# A nanobody interface on the strands and tail of a GreA/GreB domain

An aspartate near the end of a β-strand, just ahead of a proline-rich tail, is the most distinctive residue of this site. It belongs to a transcription elongation factor GreA/GreB C-terminal domain-containing protein from Asticcacaulis, possibly represented here by a single domain. All structures and binding changes below are computational predictions, not measurements.

Target sequence: MTYLNTRPGRSAPLPHILIGWDDFETLNRLADAATGDLELAAQYLRRELDRAAVVATMKLNPAVVRLGSVVSYAAGTGAQRTVQLVLPGEADISAGRISILTPVGAALIGLRAGQTITFTTAQGRQQSLEVFGVDQAPPAKA

Starting nanobody: EVQLVESGGGVVQPGGSLRLSCVASRILSSIYFMAWYRQTPGNQRDWLATISRSGTASYADSVKGRFTVSRDNAKNTVYLQMNSLRPEDTALYYCRDTTGSYWGQGTLVTVSS

The two are predicted to dock like this:
């Protein structure tokens, strides 16, 4: 069982998130440049960046989700999934790479395994997201 | 589904150590994340540690520095080394493929003087 101390369907306190300086710089520029269909995800990403504790990239614990991380998570009532968090131009759902400029992608950045966050889906509903694992490099071969 | 069998539990005094094992029914190298949880009666299961296929480990704050997760793909086994055990570590311990919903029976750890 993957029960958390936070229940679905309630507004939970936002977890502390950690972001390395290089990602902080990159993600701020990305959010500022986003337009059109990406604006809602960019606004959410900006709010996460504004509240993040920013640390030197070399000091960021390898178990924290960053750009390029492979993450095991579940959102709402959905199945657990394993994805890689990437920039929009690198996204490919069939290859398991999700864009940081999506509701799930923006919600994942800076979390650790065991943390939960509420986020707003593309349909405007709030859901919870739980992180179960983080890895900073894809395994060589399956 | 992956079938998982936990073992290595027992009775130990405070400050003692135990190593738990989790043997997977399928090739472990095909499973990206493996995790350990524990449960006390009447409570939900608590996440403790996760290890990736590449060996990256994550820990709950309550066990960081005392517990170490590892995996041996050749033996299809994940381990949890538990040191400096405390009475509050008394629980039923489970391993899990984080992509699945299957739980085994677990292995009981009792820490008492």
């Amino acid at each position: 069982m993957t029960y958390l101390n936070t229940r679905p369907g309630r507004s939970a306190p936002l977890p502390h998130i950690l972001i390395g300086w290089d990602d902080f710089e990159t993600l701020n520029r990305l959010a500022d440049a986003a337009t059109g269909d990406l604006e809602l995800a960019a606004q959410y990403l900006r709010r996460e960046l504004d509240r993040a504790a920013v640390v030197a990239t070399m000091k960021l614990n390898p178990a924290v989700v960053r750009l390029g991380s492979v993450v095991s998570y579940a959102a709402g009532t959905g199945a657990q999934r394993t994805v890689q968090l990437v920039l929009p131009g690198e996204a490919d759902i069939s290859a398991g790479r999700i864009s940081i400029l999506t509701p799930v992608g923006a919600a994942l950045i800076g979390l650790r395994a065991g943390q939960t966050i509420t986020f707003t889906t593309a349909q405007g509903r709030q859901q919870s997201l739980e992180v179960f694992g983080v890895d900073q490099a894809p395994p060589a071969k399956a | 589904e992956v079938q998982l069998v936990e073992s290595g539990g027992g009775v130990v005094q405070p400050g003692g150590s135990l190593r738990l094992s989790c043997v997977a029914s399928r090739i472990l190298s095909s499973i990206y994340f493996m995790a350990w949880y524990r449960q006390t009666p009447g409570n939900q299961r608590d996440w403790l540690a996760t290890i990736s296929r590449s060996g990256t480990a994550s820990y709950a704050d309550s066990v960081k520095g005392r517990f170490t997760v590892s995996r041996d793909n050749a033996k299809n086994t994940v381990y949890l080394q538990m040191n400096s055990l405390r009475p509050e570590d008394t629980a039923l311990y489970y391993c899990r493929d984080t992509t699945g919903s299957y739980w085994g029976q677990g292995t009981l750890v009792t820490v008492s003087s």

Numbering is sequential along each chain and follows no antibody scheme. The binder's Ser52 and Ser54 initially hydrogen-bond to that target aspartate, Asp135, while Tyr32 and Phe33 rest on the strands and Thr50 bonds to the backbone of target Phe132. Each variant is compared with the parent sequence, the best design up to that point.

## CDR3 and the central strands

T98A shortens a CDR3 threonine that grazes the target's Ser72 and Gln80. The variant is predicted to bind worse and has no reliable docked arrangement. Such light contacts do little to explain this, although the threonine may help shape its loop.

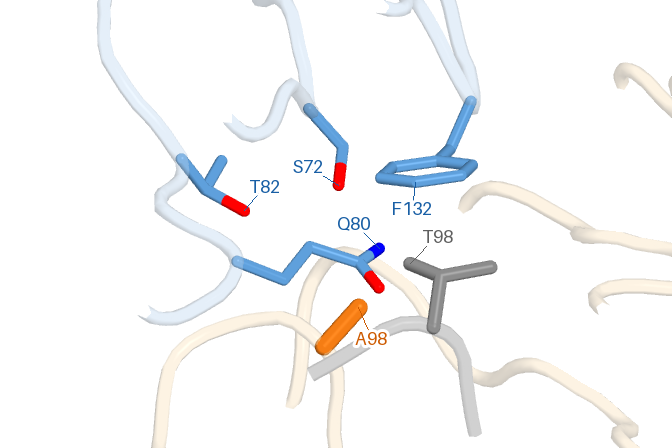
T98A beside target Ser72, Gln80, Thr82 and Phe132, with the old side chain gray, the new one orange and target residues blue. Throughout, dashed lines are the polar contacts of just the one model drawn; the description keeps to bonds found in a majority of the models.

R96F replaces another CDR3 residue, an arginine just within reach of target Gln80. Computed binding is essentially unchanged, and the parent stays. The ring lies against Gln80 and the binder shifts, bringing its Thr50 against Phe132 and its Thr98 into a hydrogen bond with Thr82, for no net benefit.

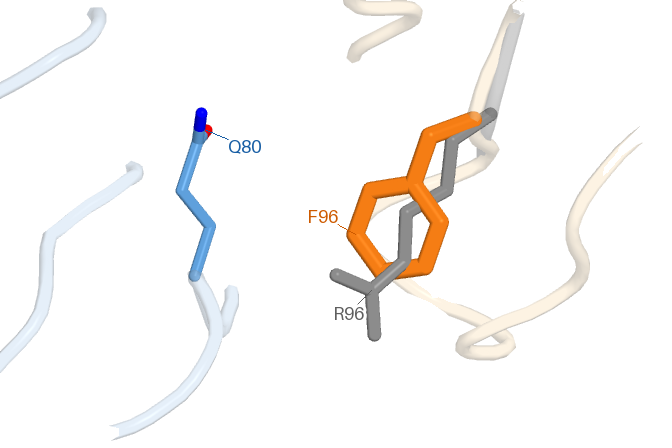
R96F near target Gln80, with the old binder superimposed on the new pose.

F33Y adds a hydroxyl to the CDR1 ring that covers target Val70, Ser72, Thr82 and Gly133 through Asp135. This is predicted to destabilize the complex severely, and no dependable pose emerges. The patch probably fits phenylalanine closely, leaving the hydroxyl without room or a partner.

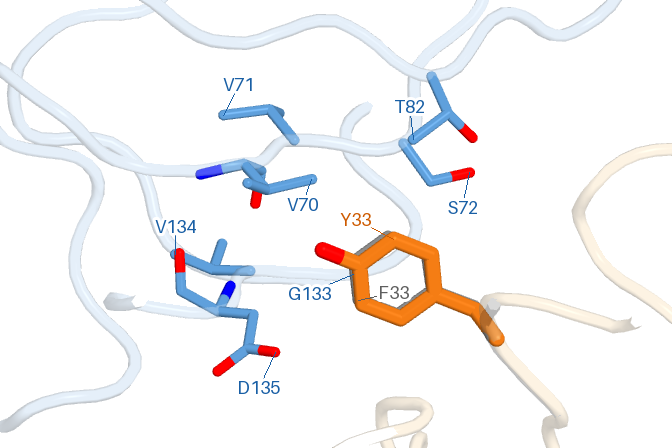
F33Y overlaid on the earlier pose, among target Val70, Ser72, Thr82 and Gly133 through Asp135.

## CDR1, CDR2 and the target's tail

Y32E exchanges a CDR1 tyrosine lying on target Val70 and Asp135 for glutamate. Computed binding goes up, and the variant becomes the parent sequence. Glu32 meets Thr82, Pro139 and Ala140 and hydrogen-bonds to the Ala140 backbone. The binder's Arg53 also engages the tail, bonding to the Pro138 backbone and touching Ala140. Holding the tail apparently outweighs placing a negative charge near Asp135.

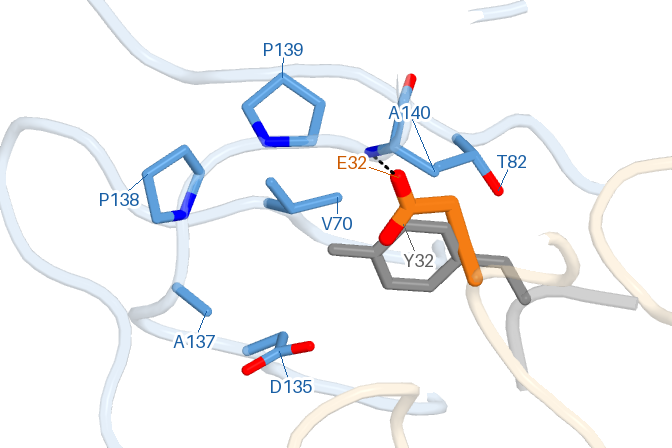
Y32E with target Val70, Thr82, Asp135 and Ala137 through Ala140.

A57P alters a CDR2 alanine that has no persistent target contact. The substitution is predicted to boost binding and is carried forward. Proline makes no lasting contact either, though the binder's Thr98 now settles against Gln80. The effect may be indirect, through a stiffer backbone beside the CDR2 contacts.

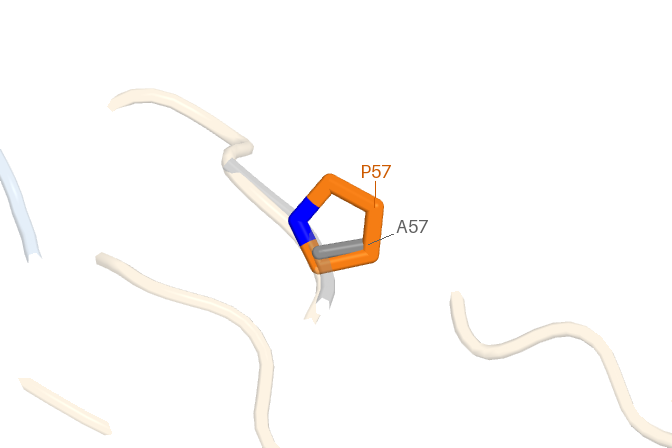
A57P, with no target residue near enough to be drawn.

E32W puts tryptophan in place of the glutamate that touches target Thr82, Pro139 and Ala140. It is predicted to diminish binding, so Glu32 stays. The indole covers Val70, Thr82, Asp135 and Ala137, but the bond to Ala140 disappears. Elsewhere, the binder's Arg53 leaves Ala140, Thr56 leaves Ala63 and Arg96 loses a hydrogen bond to Gln80. A large ring seems a poor trade for a polar link to the tail.

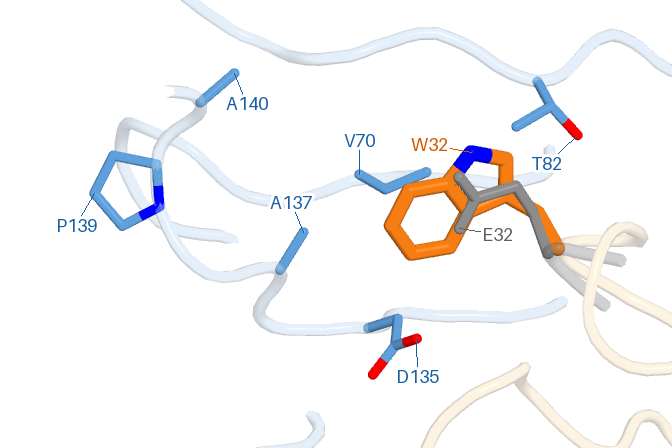
E32W with target Val70, Thr82, Asp135, Ala137, Pro139 and Ala140.

F33G+R53E+T99L changes the ring on the strands, the arginine bonded to target Asp135 and Pro138, and a CDR3 threonine that brushes Thr82. Computed binding falls sharply, with no credible pose. Removing the ring and adding an acid near Asp135 are both plausible causes, but their effects cannot be separated.

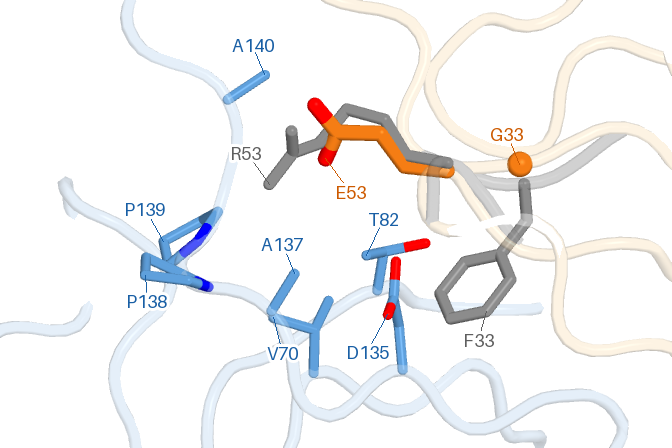
F33G and R53E overlaid on the earlier pose, with target Val70, Thr82, Asp135 and Ala137 through Ala140.

## The rim at Gln80 and Ala63

T98L enlarges the threonine now resting on target Gln80. The variant is predicted to bind much worse and is set aside. Leucine still touches Gln80, and the binder's Thr99 gains a hydrogen bond to Thr82, so the contacts do not account for the loss.

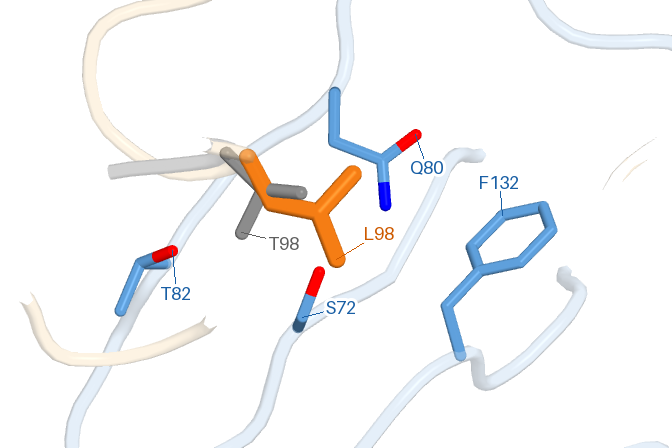
T98L beside target Ser72, Gln80, Thr82 and Phe132.

T56I modifies a CDR2 threonine that leans on target Ala63. It is predicted to stabilize the complex and joins the parent sequence. Isoleucine reaches Pro62 and Asp135 as well as Ala63, although the binder's Thr98 slips off Gln80. A larger, nonpolar side chain probably suits the hydrocarbon surface of proline and alanine.

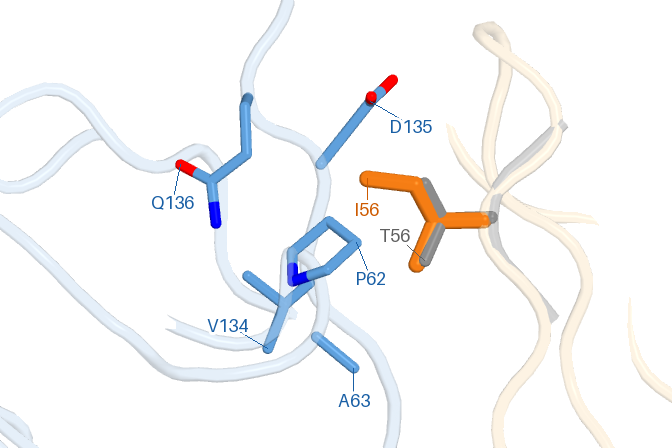
T56I with target Pro62, Ala63, Val134, Asp135 and Gln136.

E32D+T98L+T99D shortens the acid bonded to target Ala140 and replaces two threonines that lightly touch Ser72, Gln80 and Thr82. Computed binding rises, and all three substitutions are retained. Asp32 keeps the tail bond while touching Val70 and Thr82, Leu98 lies on Gln80, and Asp99 hydrogen-bonds to Thr82. The binder's Trp47 and Thr50 gain packing on Ala113 and Phe132, respectively, while its Tyr37 loses a bond to Gln80. No single substitution can be credited. Since T98L alone was strongly unfavorable in an earlier parent, its effect seems to depend on context.

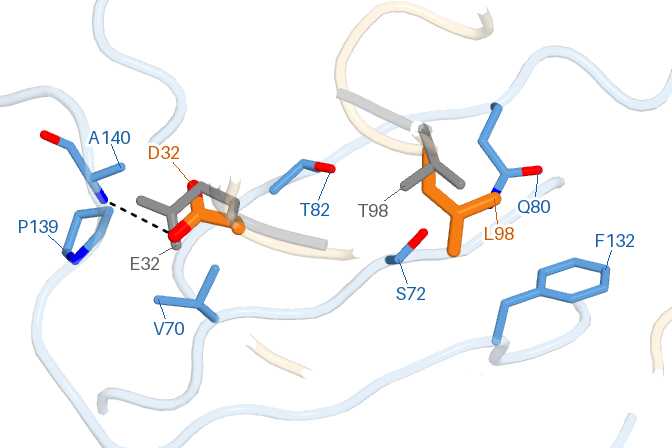
E32D and T98L with target Val70, Ser72, Gln80, Thr82, Phe132, Pro139 and Ala140.

## Along the strands from Asp135 to Gln80

F33S+S52A+S54T replaces the central ring and both serines that hydrogen-bond to target Asp135. The combination is predicted to diminish binding greatly and yields no trustworthy pose. Ser33 would cover far less surface and Ala52 has no hydroxyl to offer, though the share of each substitution is unknown.

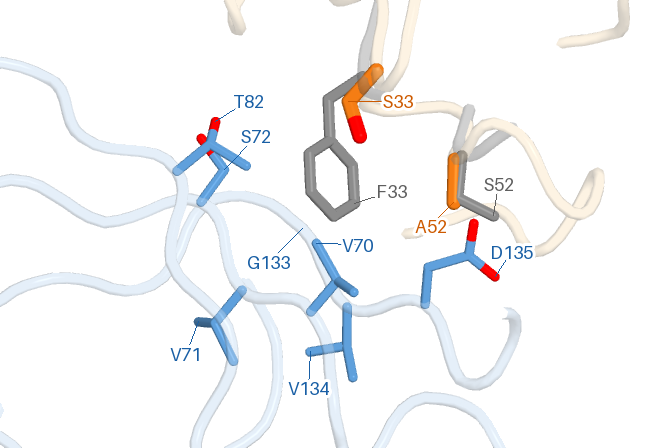
F33S and S52A overlaid on the earlier pose, with target Val70 through Ser72, Thr82 and Gly133 through Asp135.

L98Y introduces a ring where leucine meets target Gln80. Computed binding goes down, and leucine stays. Tyrosine touches Ser72 and Phe132 as well as Gln80, but the binder's Asp32 leaves Val70 and its Trp47 leaves Ala113. The added bulk may unsettle the fit elsewhere.

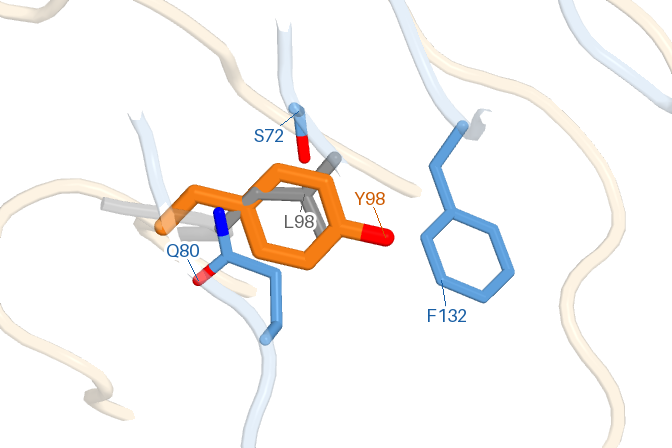
L98Y beside target Ser72, Gln80 and Phe132.

T50P removes the CDR2 threonine that lies against target Phe132 and bonds to its backbone. This is predicted to destabilize the complex markedly, and the parent stands. The binder moves, Pro50 ends up against target Trp21, and Asp32 loses Val70 and Thr82. Proline has neither a hydroxyl nor a backbone NH, so it probably cannot tether the binder to this strand.

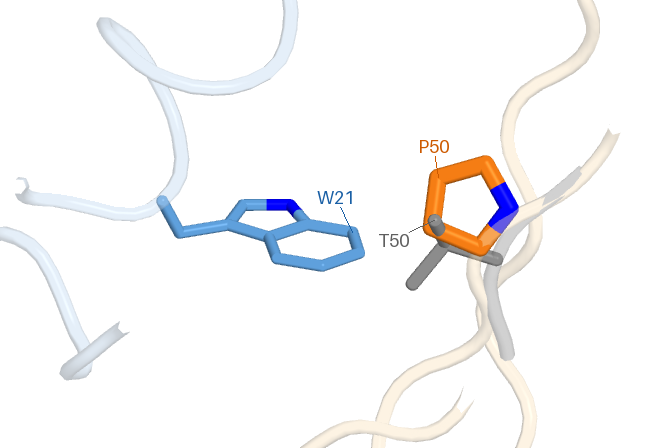
T50P near target Trp21, with the old binder superimposed on the new pose.

## The CDR1 and CDR3 contacts

D32T+F33L+L98S changes the acid at the target's tail, the ring on its strands and the leucine on Gln80. The variant is predicted to bind far worse, and its placement is uncertain. Leucine may be unable to reproduce the flat face of Phe33, but the other substitutions could also contribute.

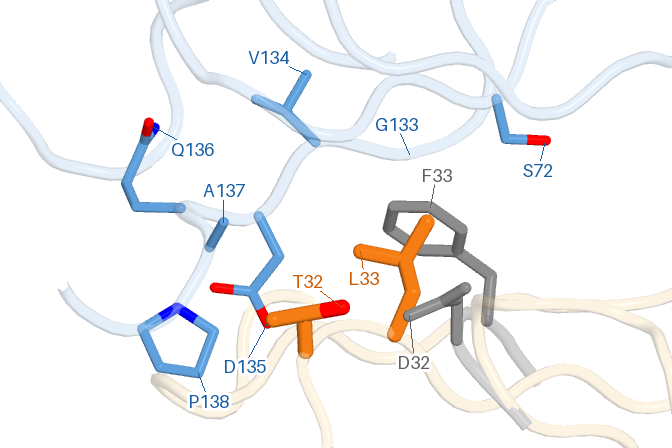
F33L and D32T with target Ser72 and Gly133 through Pro138.

L98V trims the side chain on target Gln80. It is predicted to diminish binding and is not kept. Valine maintains that contact, yet the binder's Asp32 leaves Val70 and its Thr50 no longer packs against Phe132. Every residue modelled in contact here touches Gln80, so that contact alone does not explain their differences.

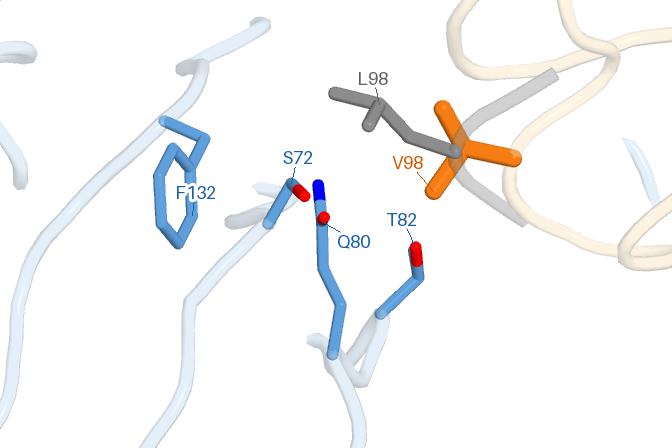
L98V beside target Ser72, Gln80, Thr82 and Phe132.

R26F+D32Y+S52N replaces a CDR1 arginine near the like-charged target Lys141, the aspartate bonded to Ala140 and a serine bonded to Asp135. Computed binding declines, leaving the parent in place. Phe26 makes no lasting contact, Tyr32 lies on Val70, Asp135 and Ala137, and Asn52 bonds to the Val134 backbone instead of Asp135. The binder's Leu98 gains backbone bonds to Gln80 and Thr82, but Arg53 releases the tail and Ile56 leaves Ala63. The lost tail contacts echo E32W, although no substitution is isolated here.

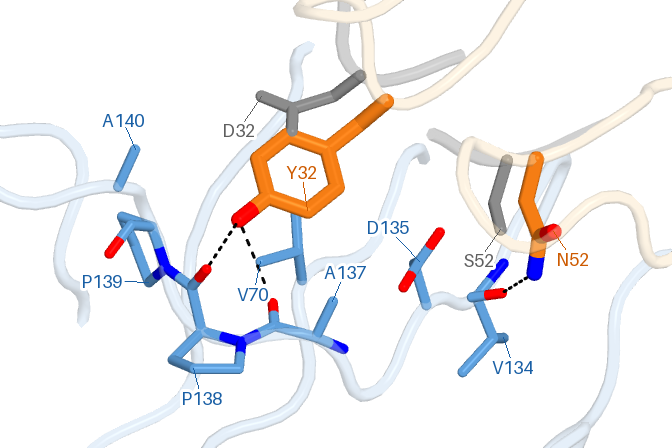
D32Y and S52N with target Val70, Val134, Asp135 and Ala137 through Ala140.

## The interface as a whole

The best design carries Y32D+T56I+A57P+T98L+T99D. It is predicted to bind far better than the starting nanobody, and its interface is modelled with confidence.

Final sequence: EVQLVESGGGVVQPGGSLRLSCVASRILSSIDFMAWYRQTPGNQRDWLATISRSGIPSYADSVKGRFTVSRDNAKNTVYLQMNSLRPEDTALYYCRDLDGSYWGQGTLVTVSS

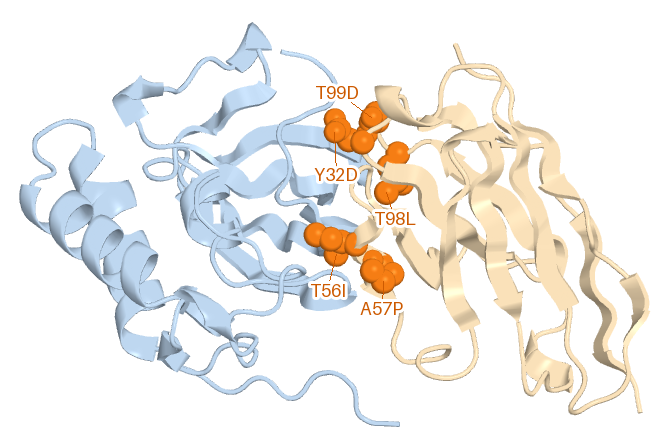
The final complex, with the target pale blue, the binder pale orange and side chains that differ from the start as orange spheres.

The predictions favor phenylalanine at binder position 33, spread over the target strands from Val70 and Thr82 to Asp135. Around it they favor small hydroxyl side chains, with Ser52 and Ser54 bonded to Asp135 and Thr50 to the Phe132 backbone, although the serines were changed only in combinations. The tail is best served by an acid at 32, bonded to the Ala140 backbone, with Arg53 alongside.

At the rim, the predictions favor nonpolar Ile56 over Pro62 and Ala63, followed by Pro57. Leu98 on Gln80 and Asp99 at Thr82 are supported as parts of the combination that introduced them, and Leu98 outperforms valine and tyrosine in that setting. The changes to avoid are replacing Phe33, even with tyrosine, placing proline at 50, and adding aromatic bulk at 32 or 98, where new local contacts come at the expense of others.